A tryptophan on one of the target's strands marks this binding site, with a proline and several aliphatic side chains close by. The target is a bacterial GCN5-related N-acetyltransferase, and the binder is a helical miniprotein of 73 residues. All structures and binding effects described here are computed, and none is measured.

Target sequence: MYIRIAIDDDLNALATLFDEYRMCLGRESNLKDCKAFIQARLFENDSVIFLAFKSDVPVGFIQLFPSYSTILLKPLWYFDDLFVLEDYRGSGIATALVAKAKELADEAQVVAVRRDNIEGEGFLLI

Starting binder: QSEEEAFYARLREILDRLLAAEDPSEPIDEEEEDFLYEAFRRLAKHALGGAGPREFKRIVRVFHDHGLDPFAR

Backbone model:
Amino acid sequence: MYIRIAIDDDLNALATLFDEYRMCLGRESNLKDCKAFIQARLFENDSVIFLAFKSDVPVGFIQLFPSYSTILLKPLWYFDDLFVLEDYRGSGIATALVAKAKELADEAQVVAVRRDNIEGEGFLLI
Amino acid sequence: QSEEEAFYARLREILDRLLAAEDPSEPIDEEEEDFLYEAFRRLAKHALGGAGPREFKRIVRVFHDHGLDPFAR
């Protein structure tokens, strides 16, 4: 298993994983809009995505977004989307993805926060 | 700041050459490789956001093309 920052060449792999992620959360498959969404994030440089691979097969991702904290008076990053293909769960991939995201935040000297997730739900509703 | 200008000038020169190269299997010069690792750490704060320099993404691409792990150092 290895984890790296996604690059533009990863668009199709990311779109497939995003589509699977959304379907696990109850959404209909929409590969076209997944591609458009990812292209926009890569163009605007307003997310960072780590990809996890098993035997060169993309099996999961974590996505970070920029934000700010008024309380801390400084920028922060948060990670919201974390997903591993069902057949690859239970082998530490999600934990490794979170660890890589924190490594980059540490290098950036930026506070990183995790949005609360319930397995399979992905959102904390107010 | 003249140090910051020199840093970006050297970084751009290295990235322009490596990204234009047709054979990424050629080893990167050891001094330039060390510099790229330093640049990755220094520019990590620009990994997110539309206002920072885009050299961070170019570094990530060079590491990918040459099979290097930016977190190895």

At the start, the binder's second helix lies against the target helix bearing Leu104, Glu107 and Ala108. The following loop reaches the target's Trp77, and the third helix runs past the target's Ile5 and Ile7. Each trial edits the working design, the best binder so far, and is compared with it.

In trial 1, the binder bearing aspartate in place of Arg41 and isoleucine in place of Ala44 is predicted to hold the target less well. Arg41 rests against the target's Glu107, so aspartate brings like charges together. Ile44 adds the target's Leu104 to its contacts, but the binder's Phe40 loses both Leu104 and Ile5. Repulsion or crowding could be responsible, and neither edit is kept.

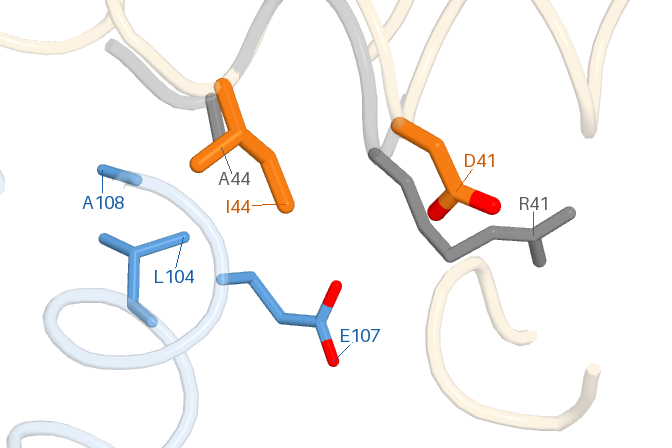
Aspartate at 41 and isoleucine at 44 near Leu104, Glu107 and Ala108, with old side chains gray, new ones orange and target residues blue. The close-ups each come from a single predicted structure, whose polar contacts are dashed; only those that persist from model to model count as bonds in the text.

In trial 2, proline in place of Gln1 is expected to leave affinity about the same. Neither residue makes lasting contact with the target from this end of the chain, and Gln1 stays.

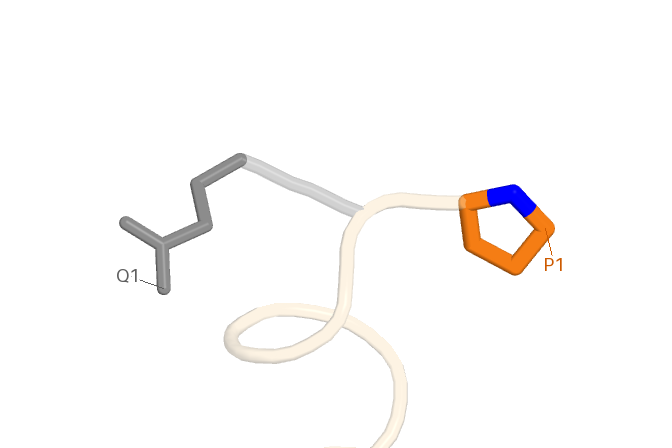
Proline in place of Gln1, with the old binder overlaid on the new pose and no target residue near enough to draw.

In trial 3, tyrosine in place of Val60 is expected to weaken the complex greatly. Valine sits on the third helix against the target's Ile5. The tyrosine variant cannot be placed reliably on the target, so it is only an inference that the ring is too large. Valine stays.

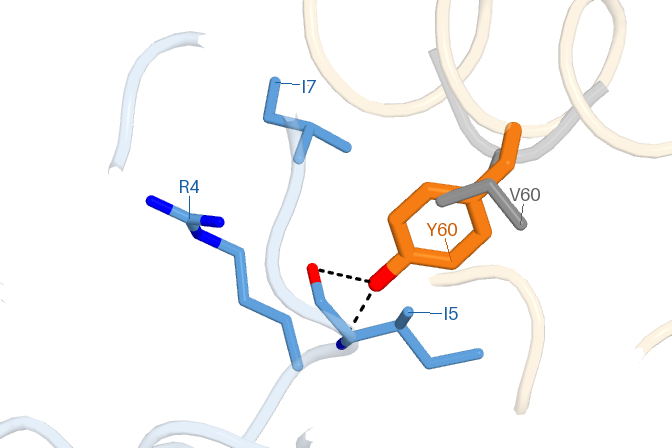
Tyrosine in place of Val60, near the target's Arg4, Ile5 and Ile7.

Trial 4, with isoleucine in place of Leu48, gives a stronger predicted binder. Leucine reaches from its loop to the target's Ser47, Val48, Leu64, Phe65, Pro66 and Trp77. Isoleucine keeps these contacts and adds Asp46. The two are the same size, so branching nearer the backbone probably suits this largely hydrophobic pocket. Ile48 joins the working design.

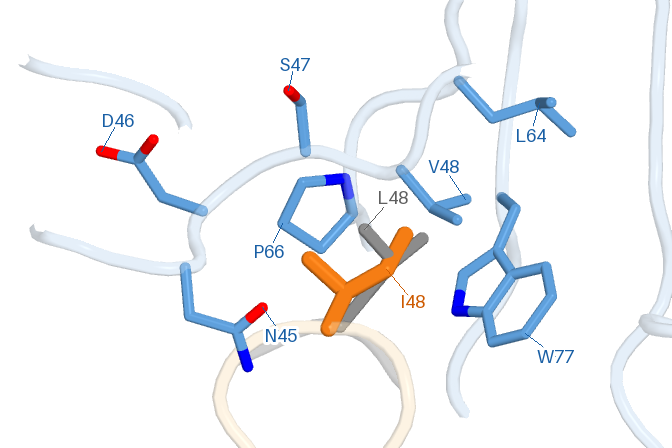
Isoleucine in place of Leu48, among the target's Asp46, Ser47, Val48, Leu64, Pro66 and Trp77.

In trial 5, predicted binding after putting leucine in place of Pro53 is reduced. Proline, early in the third helix, touches the target's Asn45. Leucine extends to Asp46, Ser47 and Pro66 as well, while the binder's Lys57 loses Asn45. A bulky hydrophobic group may sit poorly against this polar loop despite the added contact, and the edit is dropped.

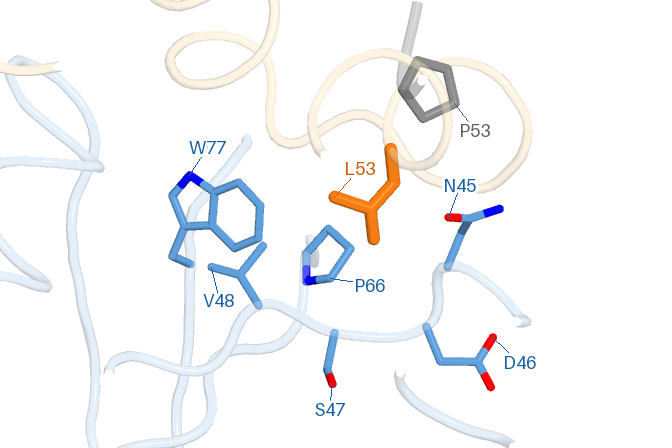
Leucine in place of Pro53, near the target's Asn45, Asp46, Ser47 and Pro66.

Given leucine in place of Phe71 in trial 6, expected binding is essentially unaltered. From the binder's tail, phenylalanine touches the target's Ile5, Phe50, Lys100, Glu103 and Leu104. Leucine gives up Ile5 and Lys100, but the binder's Asp69 gains a salt bridge to Lys100, which may compensate. The working design is unchanged.

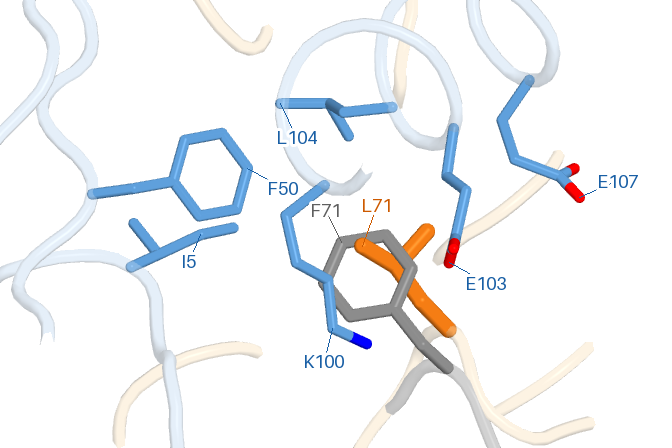
Leucine in place of Phe71, near the target's Ile5, Phe50, Lys100, Glu103 and Leu104.

In trial 7, the binder bearing leucine in place of Ala44 and tyrosine in place of Gly49 is predicted to hold the target far less well. Leu44 adds a contact with the target's Leu104. Tyr49 trades glycine's backbone hydrogen bond to the target's Asn45 for contact with Pro66 and Tyr68. The binder shifts, and its Ile48 loses the target's Asp46 and Ser47. Either enlargement could displace it, and both are discarded.

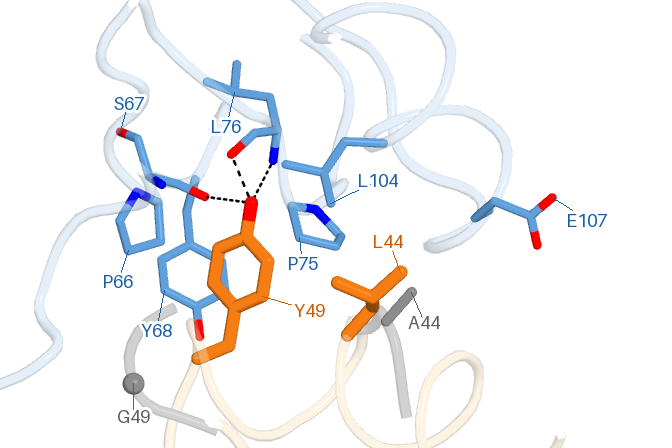
Leucine at 44 and tyrosine at 49, near the target's Pro66, Tyr68, Leu104 and Glu107.

In trial 8, alanine in place of Val60 is expected to lower affinity sharply. Alanine still touches the target's Ile5, and the binder's His64 even gains a hydrogen bond to the target's Arg4, so the contacts do not explain the loss. A lone methyl group may bury too little hydrophobic surface. Valine stays.

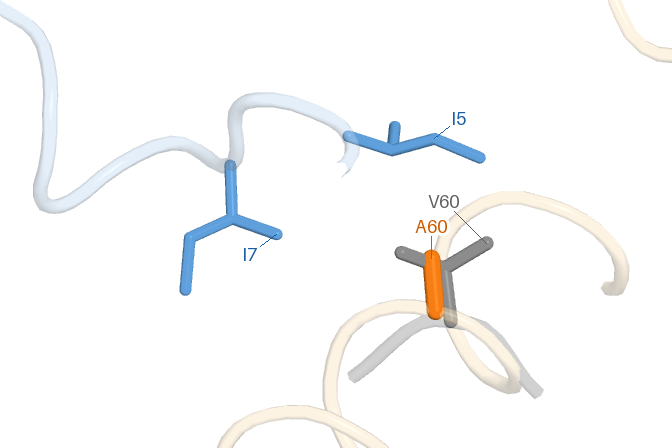
Alanine in place of Val60, beside the target's Ile5 and Ile7.

In trial 9, alanine in place of Pro53, lysine in place of Arg54 and leucine in place of Phe71 are together expected to strengthen the complex. Ala53 keeps the contact with the target's Asn45, and Lys54 grazes it where arginine had no stable partner. Leu71 touches the target's Phe50 and Glu103, and the salt bridge from the binder's Asp69 to Lys100 returns. Leu71 alone was neutral, so the gain may involve the other edits or the combination. All three are carried forward.

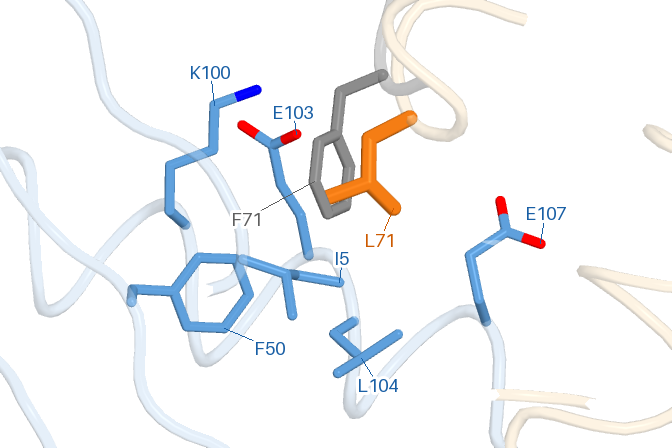
Leucine in place of Phe71, with the target's Phe50, Lys100, Glu103 and Leu104.

Trial 10, with isoleucine in place of Phe40 and alanine in place of Gly49, gives a much weaker predicted binder. Phenylalanine spans the target's Ile5 and Leu104, whereas isoleucine holds neither. Ala49 preserves the backbone hydrogen bond to the target's Asn45 and adds contact with Asp46. The lost ring is a plausible cause, though the loop may also need glycine's flexibility. Neither edit is kept.

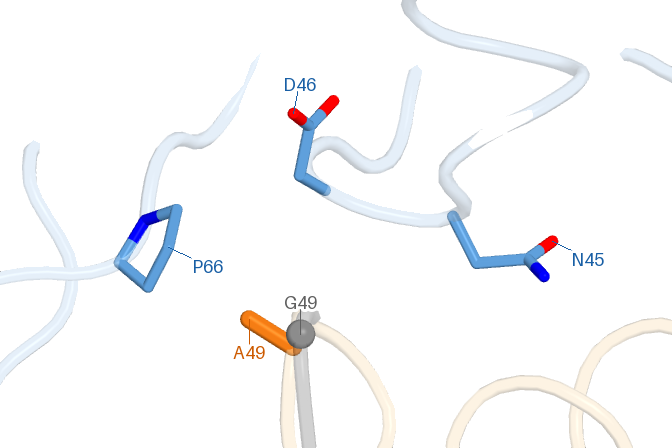
Alanine in place of Gly49, beside the target's Asn45, Asp46 and Pro66.

In trial 11, predicted binding after putting methionine in place of Phe40 and glutamate in place of Ala53 is greatly reduced. Methionine also fails to hold the target's Ile5 and Leu104. Glu53 adds a hydrogen bond to the target's Asn45, but the binder's Lys57 loses a salt bridge to the target's Asp8. Suspicion again falls on the missing ring, although an added acid beside an acidic loop could also hurt. Both edits are dropped.

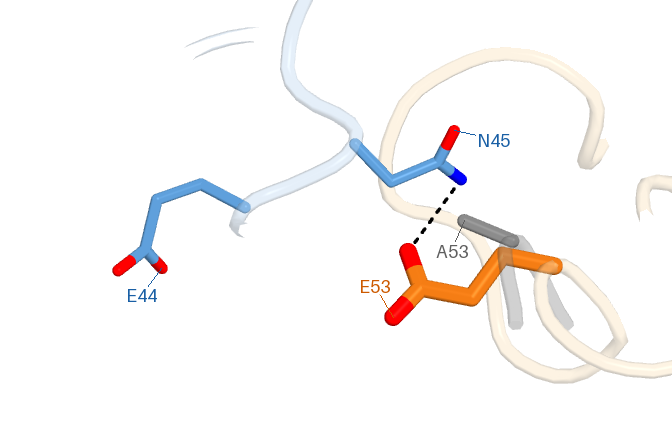
Glutamate in place of Ala53, next to the target's Glu44 and Asn45.

Given alanine in place of Val60 in trial 12, now on the updated working design, expected binding is diminished. Contact with the target's Ile5 persists, while the binder's Lys57 changes partners and loses its salt bridge to Asp8. The penalty is smaller than before but again suggests that alanine underfills the space. Valine remains.

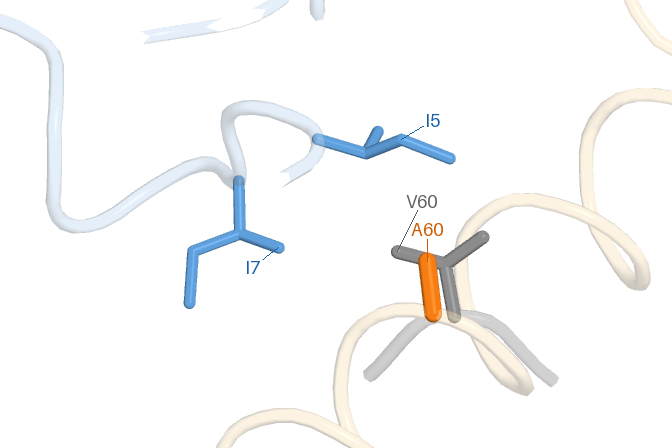
Alanine in place of Val60, with the target's Ile5 and Ile7.

In trial 13, the binder bearing tryptophan in place of Ile48 is predicted to hold the target far less well. The indole keeps the target's Val48, Pro66 and Trp77 but loses Asp46, Ser47 and Leu64. The binder's Ala44 also leaves the target's Glu107 and Ala108. The ring seems too large to seat in the pocket, and isoleucine stays.

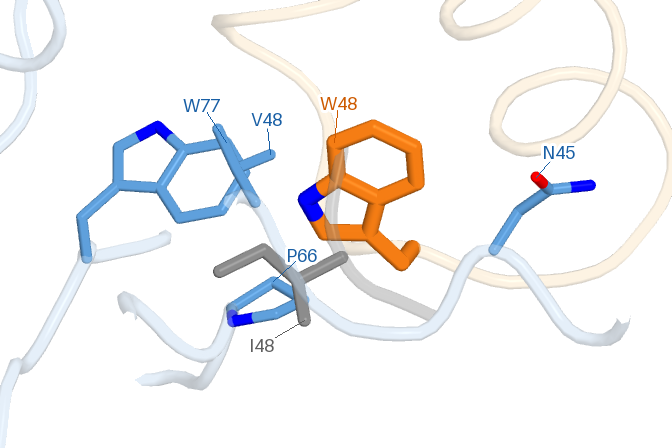
Tryptophan in place of Ile48 near the target's Val48, Pro66 and Trp77, with the old binder overlaid on the new pose.

In trial 14, proline in place of Leu71 is expected to lower affinity sharply. Proline touches the target's Glu107 instead of Phe50 and Glu103, and the binder's Asp69 loses its salt bridge to Lys100. Short and rigid, proline probably lacks the reach of leucine or phenylalanine and may redirect the tail. It is not kept.

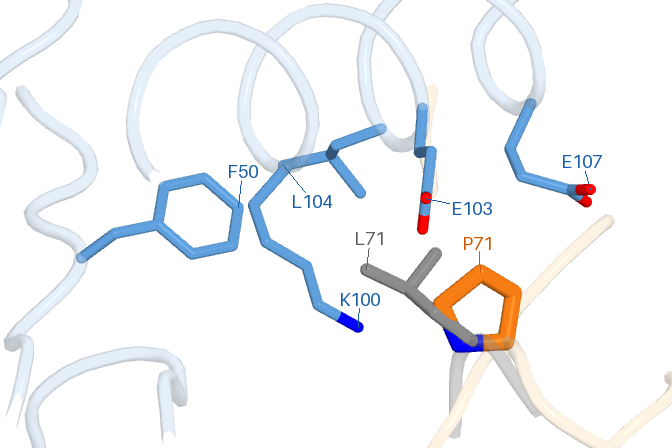
Proline in place of Leu71, near the target's Phe50, Lys100, Glu103 and Glu107.

In trial 15, asparagine in place of His64 and valine in place of His66 are expected to strengthen the complex. His64 touches the target's Arg4 and Ile7. Asparagine keeps Arg4 and hydrogen-bonds to the backbone of Ile5, while the binder's Val60 picks up Ile7. An amide suits an exposed backbone, and position 66 has no lasting target contact either way, so Asn64 is the likelier contributor, though it is not tested alone. Both join the working design.

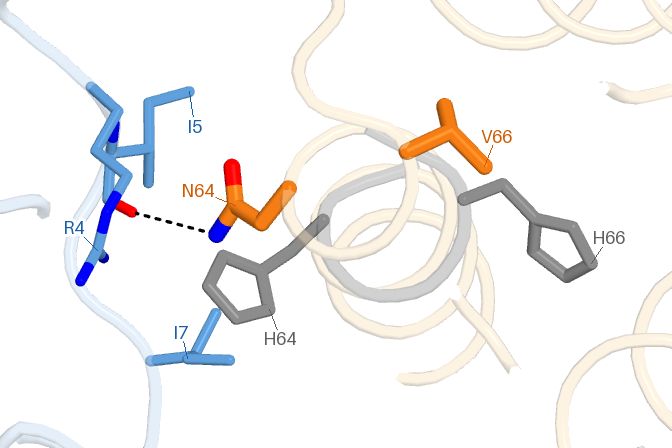
Asparagine at 64 and valine at 66, with the target's Arg4, Ile5 and Ile7.

Trial 16, with proline in place of Lys45 and proline in place of Ala51, gives a comparable predicted binder. Pro45 rests on the target's Ala108, which lysine only grazes, and position 51 stays clear of the target. The binder's Arg41 gains a salt bridge to Glu107, while its Ala47 loses Trp77 and its Lys57 loses a hydrogen bond to Asn45. These changes may cancel, and neither proline is adopted.

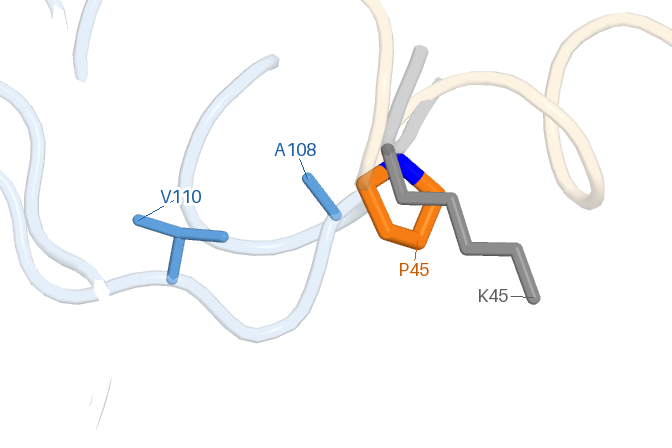
Proline in place of Lys45, near the target's Ala108 and Val110.

In trial 17, predicted binding after putting alanine in place of Glu26 is about the same. Neither side chain engages the target from this loop, so little effect is unsurprising. Glu26 stays.

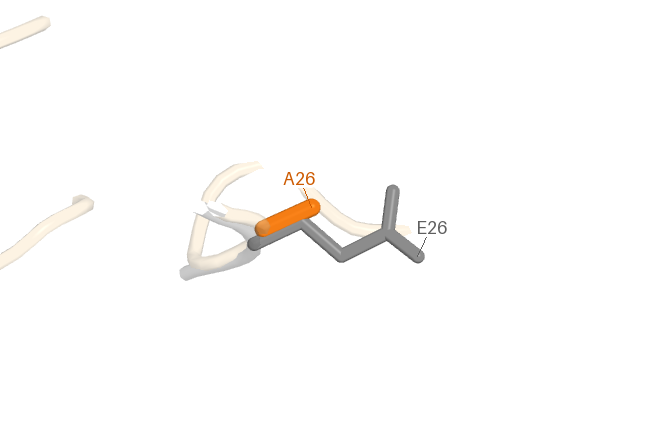
Alanine in place of Glu26, with no target residue near enough to draw.

Given lysine in place of Arg41, histidine in place of Arg61 and serine in place of Leu71 in trial 18, expected binding is greatly diminished. Lys41 still touches the target's Glu107. His61 keeps the target's Ile7 but loses the salt bridge to Asp9. Ser71 gives up Phe50 and Leu104 and only brushes Lys100 and Glu103. The lost charge pair and lost hydrophobic contact could both matter, and none of the edits is kept.

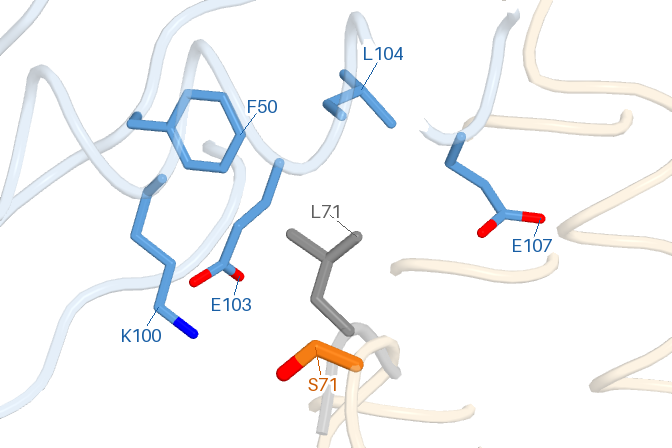
Serine in place of Leu71, near the target's Phe50, Lys100, Glu103 and Leu104.

In trial 19, the binder bearing arginine in place of Lys45, valine in place of Ile48 and lysine in place of Arg61 is predicted to hold the target less well. Arg45 makes fuller contact with the target's Ala108, and Lys61 preserves both the Ile7 contact and the Asp9 salt bridge. The shorter valine no longer reaches the target's Leu64, making it the likeliest cause, though it is not isolated. All three are dropped.

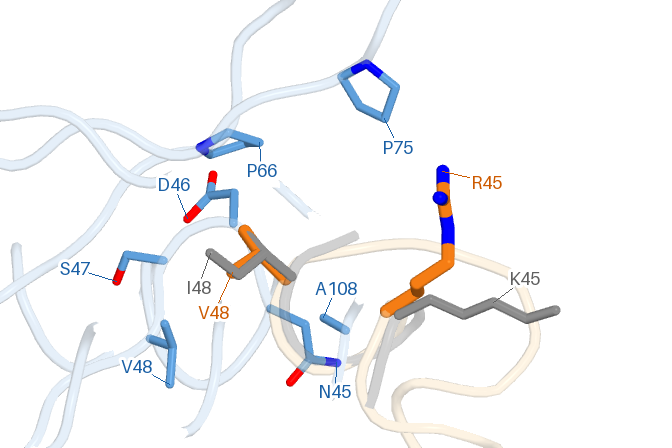
Valine at 48 and arginine at 45, near the target's Val48, Pro66 and Ala108.

The best design overall is therefore the one from trial 15, carrying Ile48, Ala53, Lys54, Asn64, Val66 and Leu71. It is predicted to bind far better than the starting binder, and its interface is modelled with confidence.

Final binder: QSEEEAFYARLREILDRLLAAEDPSEPIDEEEEDFLYEAFRRLAKHAIGGAGAKEFKRIVRVFNDVGLDPLAR

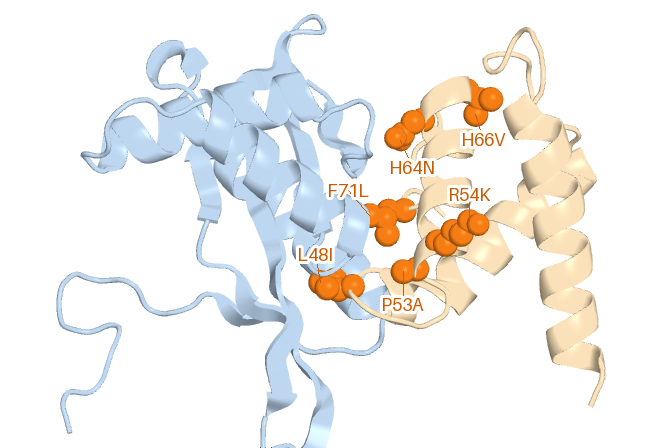
The whole final complex, with the target pale blue, the binder pale orange and side chains that differ from the start as orange spheres.

Against this target, the predictions favor hydrophobic side chains of closely matched size. Binder position 48 does best with isoleucine in the pocket by the target's Leu64, Pro66 and Trp77, and position 60 with valine against Ile5 and Ile7. Position 71 takes leucine or phenylalanine against the target's Phe50. Phenylalanine at 40, bridging the target's Ile5 and Leu104, and small residues at 44, 49 and 53 are also favored, though mostly on evidence from combined edits.

Around these, the favored design pairs a positive charge at 61 with the target's Asp9, and Asp69 with the target's Lys100. It offers backbone hydrogen bonds from Gly49 to the target's Asn45 and side-chain hydrogen bonding from Asn64 to the backbone of Ile5. The predictions argue against large rings at 48 or 60, alanine at 60, leucine at 53 and proline at 71, and less firmly against valine at 48, serine at 71 or an acid facing the target's Glu107.